Interviewer: How does a nanobody grip helices where greasy side chains lie among charged ones? That is the problem posed by this tetratricopeptide repeat protein from an unclassified Chryseobacterium.

Target: MGRIYFEQLKNYELAKQYFDEAMLCDITNINIPQFYIGCLIANEDFTEAEKLIKYTLKMKGIDKSNIWFYRSLLSEKRGSYMNALKFLKHAEKYCFNSHSLDIVKNRKKFVKSKINKKSKEKRQAI

Starting nanobody: QVQLVESGGGLVQPGRSLRLSCAASGYSLDYLPMAWYRQAPGKQRELVASIAFYGSTNYADSVKGRFTISRDNGKNTVYLQMNSLKPEDTAVYYCNVPNTDYWGQGTQVTVSS

Designer: It has to cover the greasy parts while giving nearby charges suitable partners. Every structure and every gain, loss or tie here is computed, not measured. Numbering is sequential along each chain, and each candidate is compared with the baseline, the best design so far.

Interviewer: In the binder's CDR1, Tyr31 touches target Phe19, Leu52 and Tyr55 and hydrogen-bonds to Glu48. Binder Pro33 meets target Met23, Leu24 and Ile27, and CDR3's Thr100 also meets Ile27. With p.Tyr31Phe/p.Pro33Ser/p.Thr100Ser, does the hold differ?

Designer: Yes, it is predicted to be far weaker, with no reliable pose. The serines may leave greasy surface uncovered.

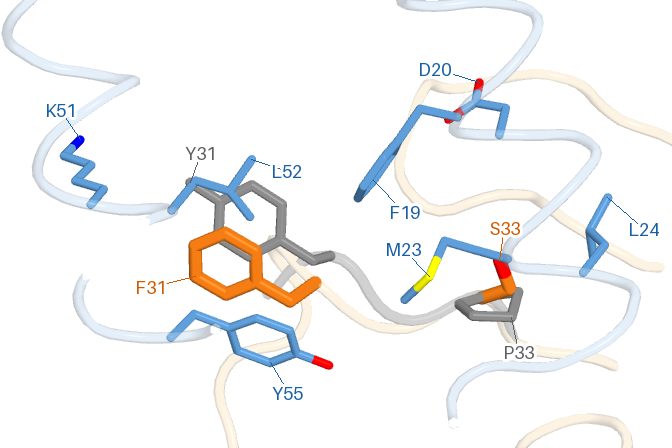
Changes p.Tyr31Phe/p.Pro33Ser on the earlier pose near target Phe19, Met23 and Tyr55, with old side chains gray, new ones orange and the target blue. In every panel, a dashed line is a polar contact in that particular model; the description keeps to bonds found in a majority of the models.

Interviewer: Is p.Tyr31Phe alone, removing the hydroxyl that bonds to target Glu48, likely to hurt?

Designer: No, it is predicted to help, and becomes the baseline. The ring keeps its neighbors and adds packing against target Glu48 and Lys51. Perhaps the hydroxyl costs more to bury than its bond repays.

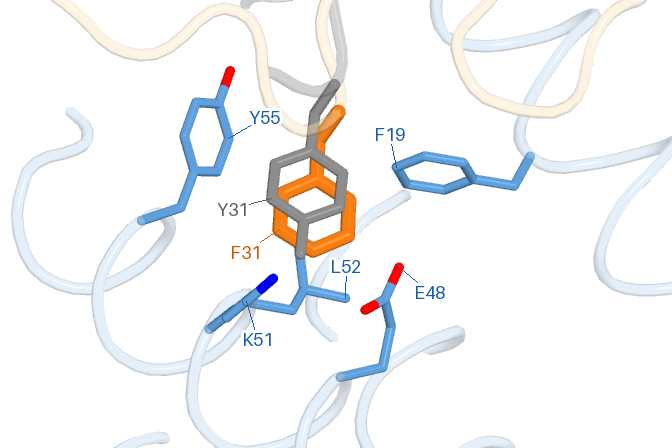
Change p.Tyr31Phe among target Phe19, Glu48, Lys51, Leu52 and Tyr55.

Interviewer: Binder Phe31 fills that patch, and CDR2's Gly55 bonds through its backbone to target Asp20. Does p.Phe31Trp/p.Gly55Glu damage the interface?

Designer: Yes, predicted binding suffers badly. The pose shifts, and tryptophan trades target Phe19 and Tyr55 for Tyr36. Glutamate keeps the backbone bond but brings like charge near Asp20. Either change could be responsible.

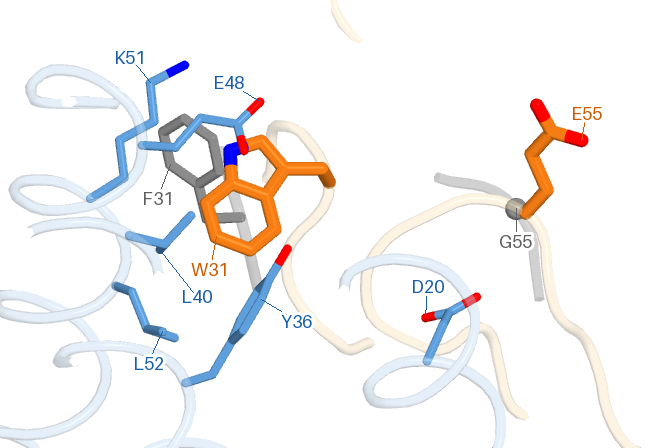
Changes p.Phe31Trp/p.Gly55Glu near target Asp20, Tyr36 and Glu48, with the old binder on the new pose.

Interviewer: Binder Tyr54 lies against target Lys16, Phe19, Asp20 and Tyr36, hydrogen-bonding to the last two. Does p.Tyr54Asp alter the grip?

Designer: Yes, the predicted grip is far poorer, and no convincing pose emerges. Aspartate probably sacrifices the ring's packing while repelling Asp20.

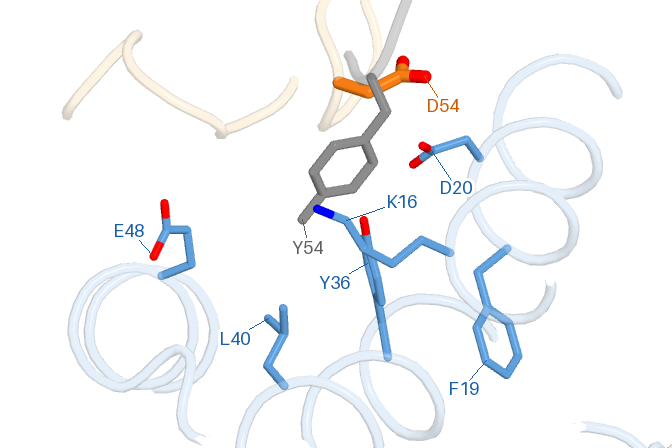
Change p.Tyr54Asp near target Lys16, Phe19, Asp20 and Tyr36.

Interviewer: Binder Ser56 bonds to target Asp20 through both side chain and backbone, next to Gly55. Would p.Phe31Leu/p.Gly55Ala/p.Ser56His, which also replaces the CDR1 ring, hurt?

Designer: Yes, severely, by prediction, leaving no dependable pose. Larger residues may crowd the turn at Asp20, though the lost ring could also matter.

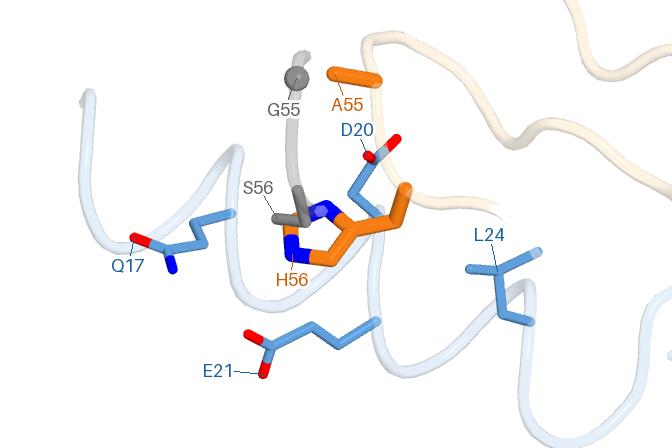
Changes p.Gly55Ala/p.Ser56His near target Gln17, Asp20 and Glu21.

Interviewer: Binder Ala52 touches target Asp20 and Leu24, binder Asn58 grazes Leu24, and binder Asn99 bonds to target Cys25's backbone. Does p.Ala52Gly/p.Asn58Phe/p.Asn99Met damage the interface?

Designer: No, predicted binding benefits, giving a new baseline. In a shifted pose, Gly52 hardly touches the target, Phe58 covers Leu24, and Met99 nestles among target Met23, Ile27, Ile30 and Met59, bonding backbone to backbone with Lys60. Binder Asp30 gains a salt bridge to target Lys51, while binder Phe31 leaves Phe19. Added nonpolar cover may help, but the credit cannot be divided.

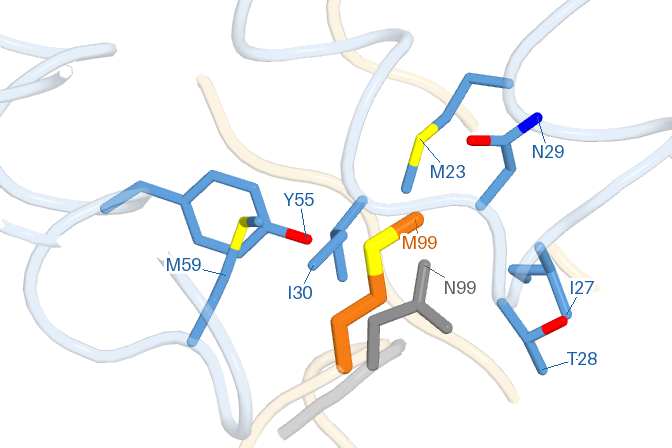
Change p.Asn99Met near target Ile27, Ile30 and Met59, with the old binder on the new pose.

Interviewer: Binder Phe53 touches target Met23, Leu52 and Tyr55, with a backbone bond to Asp20. If p.Phe53Leu/p.Met99Asn replaces it and that nestled methionine, is the hold different?

Designer: Yes, the predicted hold improves, and both changes enter the baseline. Leu53 keeps the bond and packs against target Phe19 and Met23. Asn99 retains Ile30, Met59 and the Lys60 bond, and bonds to target Ile27's backbone. Fit and polar pairing may count for more than bulk.

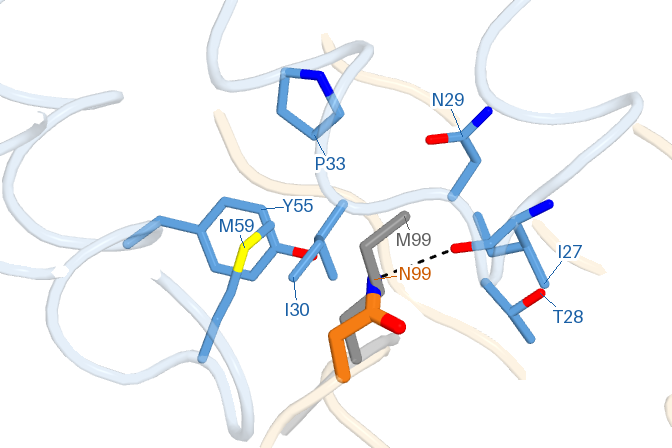
Change p.Met99Asn near target Ile27, Ile30 and Met59.

Interviewer: Binder Gly52 skims target Asp20, Met23 and Leu24, while binder Ser56 bonds to Gln17 and Asp20. Is p.Gly52Arg/p.Ser56Thr likely to hurt?

Designer: Yes, the predicted loss is large. Arginine forms a salt bridge with target Glu21, but the pose moves, threonine finds no lasting contact, and the bridge to target Lys51 breaks. The new charge pair apparently cannot compensate.

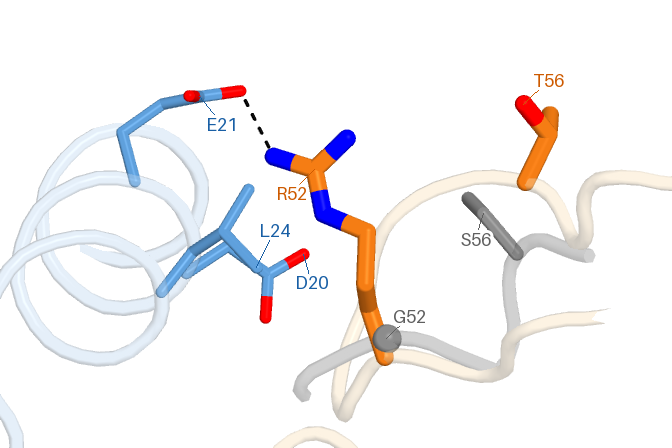
Changes p.Gly52Arg/p.Ser56Thr near target Asp20, Glu21 and Leu24, with the old binder on the new pose.

Interviewer: Does p.Gly52Pro, at that same lightly touching position, damage the interface?

Designer: Yes, predicted binding falls sharply, without a credible pose. Proline's constrained backbone may distort CDR2 where it meets target Asp20.

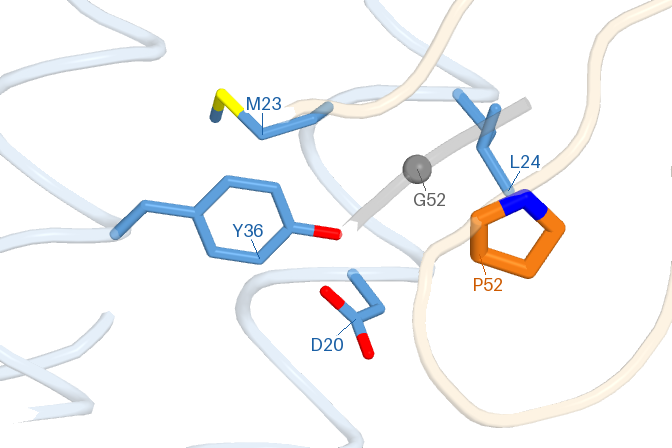
Change p.Gly52Pro near target Asp20, Met23 and Leu24.

Interviewer: Binder Phe31 now rests on target Glu48 and Lys51, and binder Gly55 still bonds to Asp20. Does p.Phe31Leu/p.Gly55Pro alter the hold?

Designer: Yes, it is predicted to weaken greatly. Leucine keeps only Lys51. Proline, lacking an amide hydrogen, loses the Asp20 bond, and binder Tyr54 loses its bond to target Tyr36. Disruption of the turn is a plausible cause.

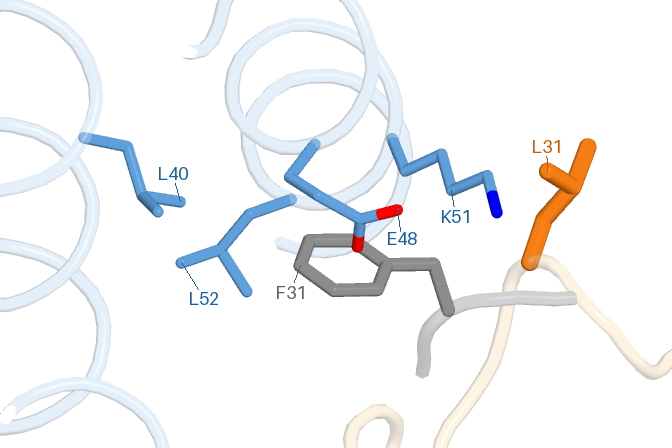
Change p.Phe31Leu near target Glu48, Lys51 and Leu52.

Interviewer: Binder Ser50 brushes target Leu24, and binder Asn99 links to the backbone of target Ile27 and Lys60. Would p.Ser50Val/p.Asn99Trp hurt?

Designer: Yes, predicted binding is much worse. Yet valine packs against Leu24, and tryptophan keeps both bonds while spreading over target Met23, Tyr55 and their neighbors. The contacts don't explain this loss.

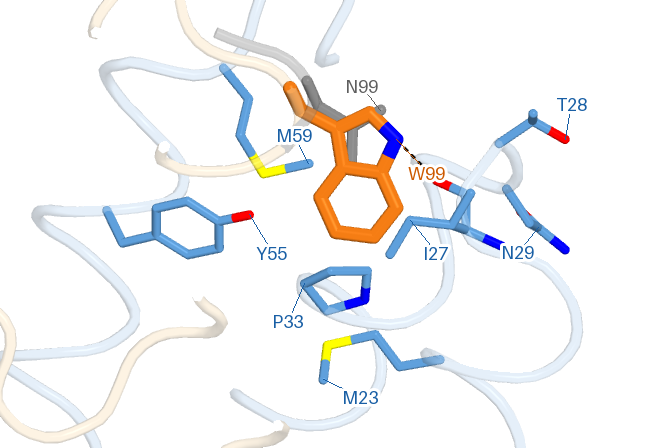
Change p.Asn99Trp near target Met23, Ile27, Tyr55 and Met59.

Interviewer: Binder Tyr27 leans on target Lys58, and binder Leu32 on target Tyr55. Does p.Tyr27Arg/p.Leu32Phe/p.Asn99Val, which also replaces that bonded asparagine, damage the interface?

Designer: Yes, heavily, in the prediction. Phenylalanine keeps Tyr55, but arginine only grazes target Lys54, and valine loses target Ile30 and the Ile27 bond. Positive charge near those lysines may add to the cost.

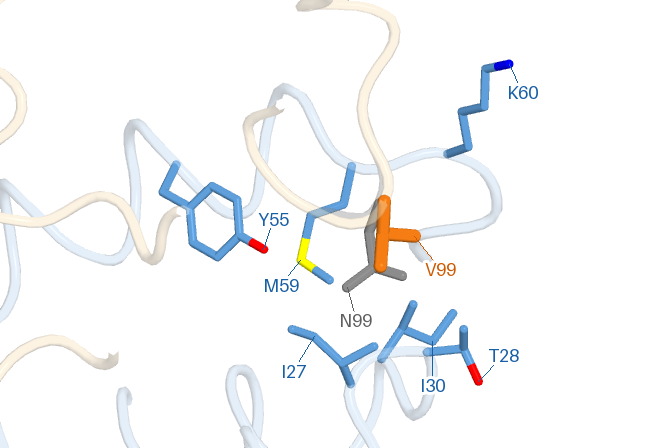
Change p.Asn99Val near target Ile27, Thr28, Ile30 and Met59.

Interviewer: Binder Leu32 and Pro33 share target Tyr55, Pro33 also meets Met23, and binder Leu53 covers Phe19 and Met23. With p.Leu32Lys/p.Pro33Ser/p.Leu53Phe, is the grip different?

Designer: Yes, it is predicted to be far worse, with no trustworthy pose. Earlier baselines tolerate Phe53, so I suspect the polar replacements facing greasy surface.

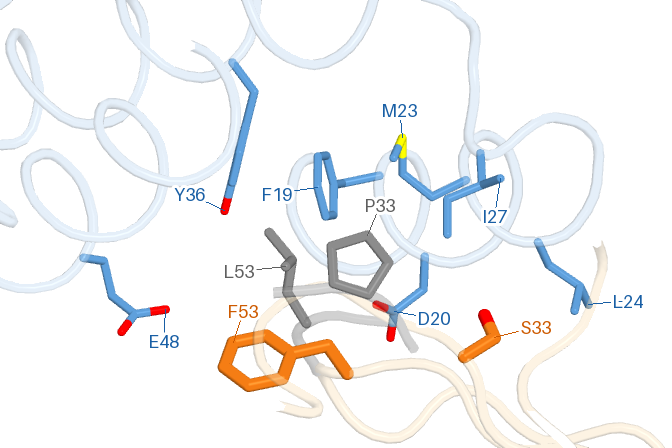
Changes p.Pro33Ser/p.Leu53Phe near target Phe19, Asp20 and Met23.

Interviewer: Binder Phe31, Phe58 and Tyr102 lie against target Glu48 with Lys51, Leu24, and Lys58, respectively. Is p.Phe31His/p.Phe58Leu/p.Tyr102Arg likely to hurt?

Designer: Yes, predicted binding declines. Histidine keeps the packing and bonds to Glu48, and leucine still meets Leu24, but arginine has no stable contact. Lys58 probably prefers a ring to another positive charge.

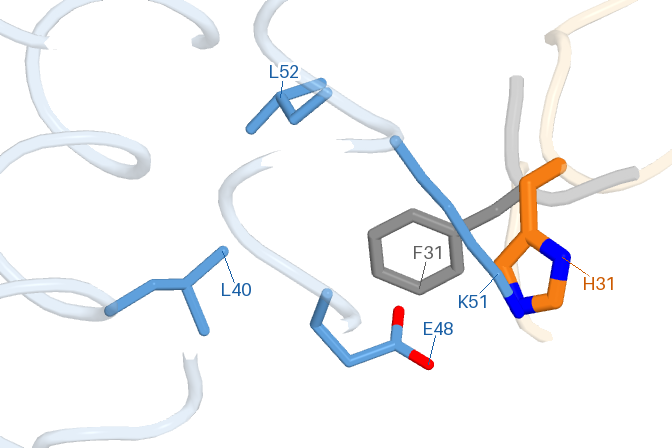
Change p.Phe31His near target Glu48, Lys51 and Leu52.

Interviewer: Does p.Phe31Ile/p.Pro33Trp, replacing the ring on target Glu48 and Lys51 and the proline on target Met23 and Tyr55, damage the interface?

Designer: Yes, predicted binding drops steeply. Tryptophan adds target Phe19, Leu52 and a bond to Asp20, but isoleucine disengages and CDR3 loses packing with target Ile30, Tyr55 and Lys60. The bulky ring may prop that loop away.

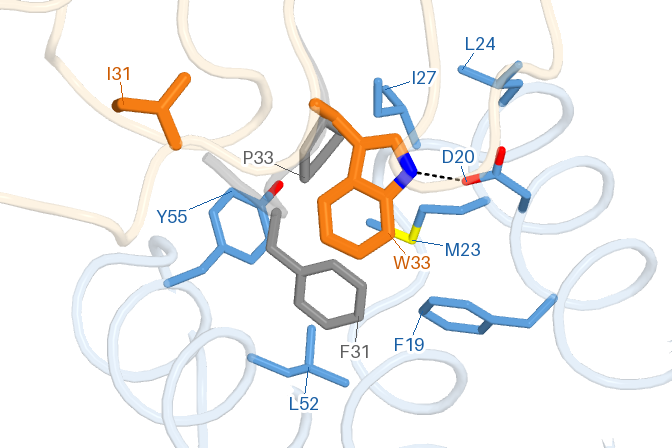
Changes p.Phe31Ile/p.Pro33Trp near target Phe19, Met23, Leu52 and Tyr55.

Interviewer: Binder Ser56 bonds to target Gln17 and Asp20, binder Thr100 touches target Tyr55 and Lys58, and binder Asp101 pairs with Lys60. Does p.Ser56Gly/p.Thr100Ser/p.Asp101Gly alter the hold?

Designer: Yes, the modelled hold is much weaker. Gly56 keeps only its backbone bond, Ser100 scarcely reaches Lys58, and the Lys60 salt bridge disappears. These losses probably add up.

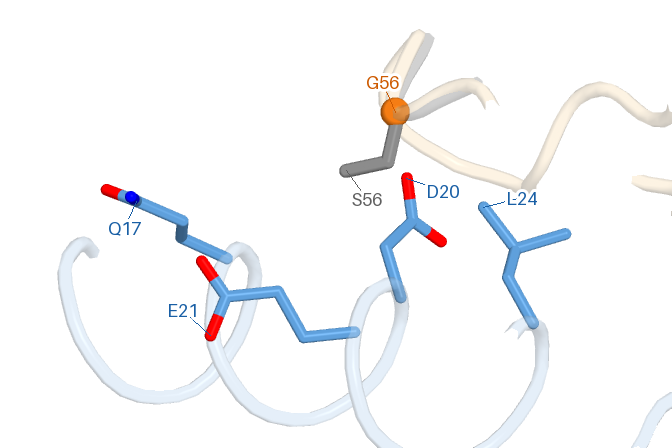
Change p.Ser56Gly near target Gln17, Asp20 and Glu21.

Interviewer: Is p.Ser56Asn alone, replacing the hydroxyl beside target Gln17 and Asp20, likely to hurt?

Designer: No, predicted binding stays about the same, so the baseline stands. Asparagine keeps the Gln17 bond and the backbone bond to Asp20. New packing against target Glu21 may offset the lost side-chain bond to Asp20.

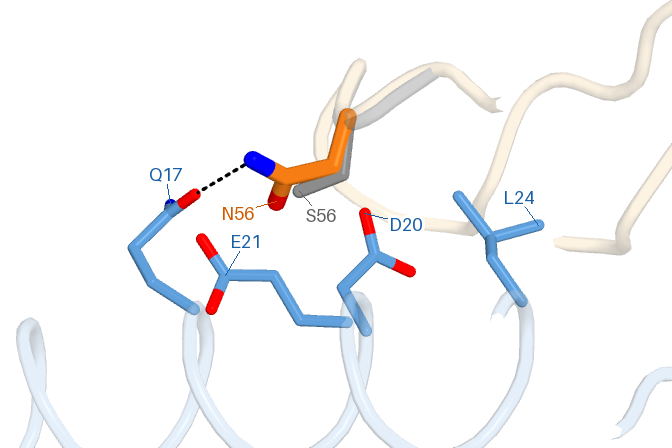
Change p.Ser56Asn near target Gln17, Asp20 and Glu21.

Interviewer: Which design comes out best overall?

Designer: The one carrying p.Tyr31Phe/p.Ala52Gly/p.Phe53Leu/p.Asn58Phe, with position 99 back at asparagine. It is predicted to bind far better than the start, through a confidently modelled interface.

Final nanobody: QVQLVESGGGLVQPGRSLRLSCAASGYSLDFLPMAWYRQAPGKQRELVASIGLYGSTFYADSVKGRFTISRDNGKNTVYLQMNSLKPEDTAVYYCNVPNTDYWGQGTQVTVSS

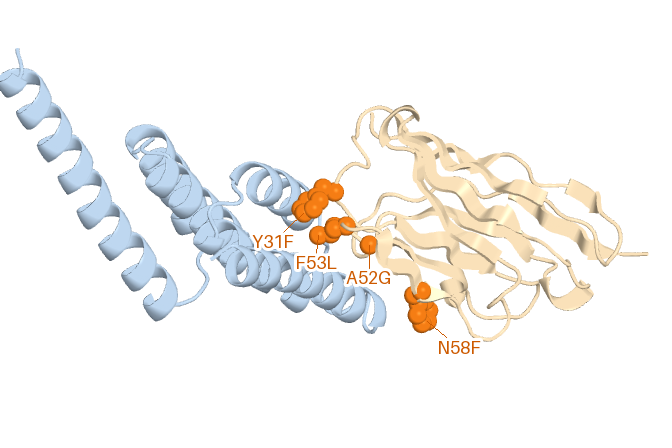
The final complex, with the target pale blue, the binder pale orange and side chains differing from the start as orange spheres.

Interviewer: What does this target want from a binder?

Designer: The predictions favor a CDR2 turn whose backbone, from 53 to 56, bonds to target Asp20. That goes with glycine at binder positions 52 and 55, tyrosine at 54, and serine or asparagine at 56. They favor nonpolar cover from binder Phe31 on target Glu48 and Lys51, Leu32 and Pro33 on Tyr55, Leu53 on Phe19 and Met23, and Phe58 on Leu24.

Binder Asn99 pairs with the target's loop backbone, binder Asp30 and Asp101 balance target Lys51 and Lys60, and binder Tyr27, Thr100 and Tyr102 meet target Lys58.

The predictions disfavor aspartate at binder position 54 and proline at 52. Less certainly, because those changes come in groups, they disfavor like charges near target Asp20 or Lys58, polar residues at binder positions 32 and 33, and tryptophan at 31, 33 or 99, even where it adds contacts.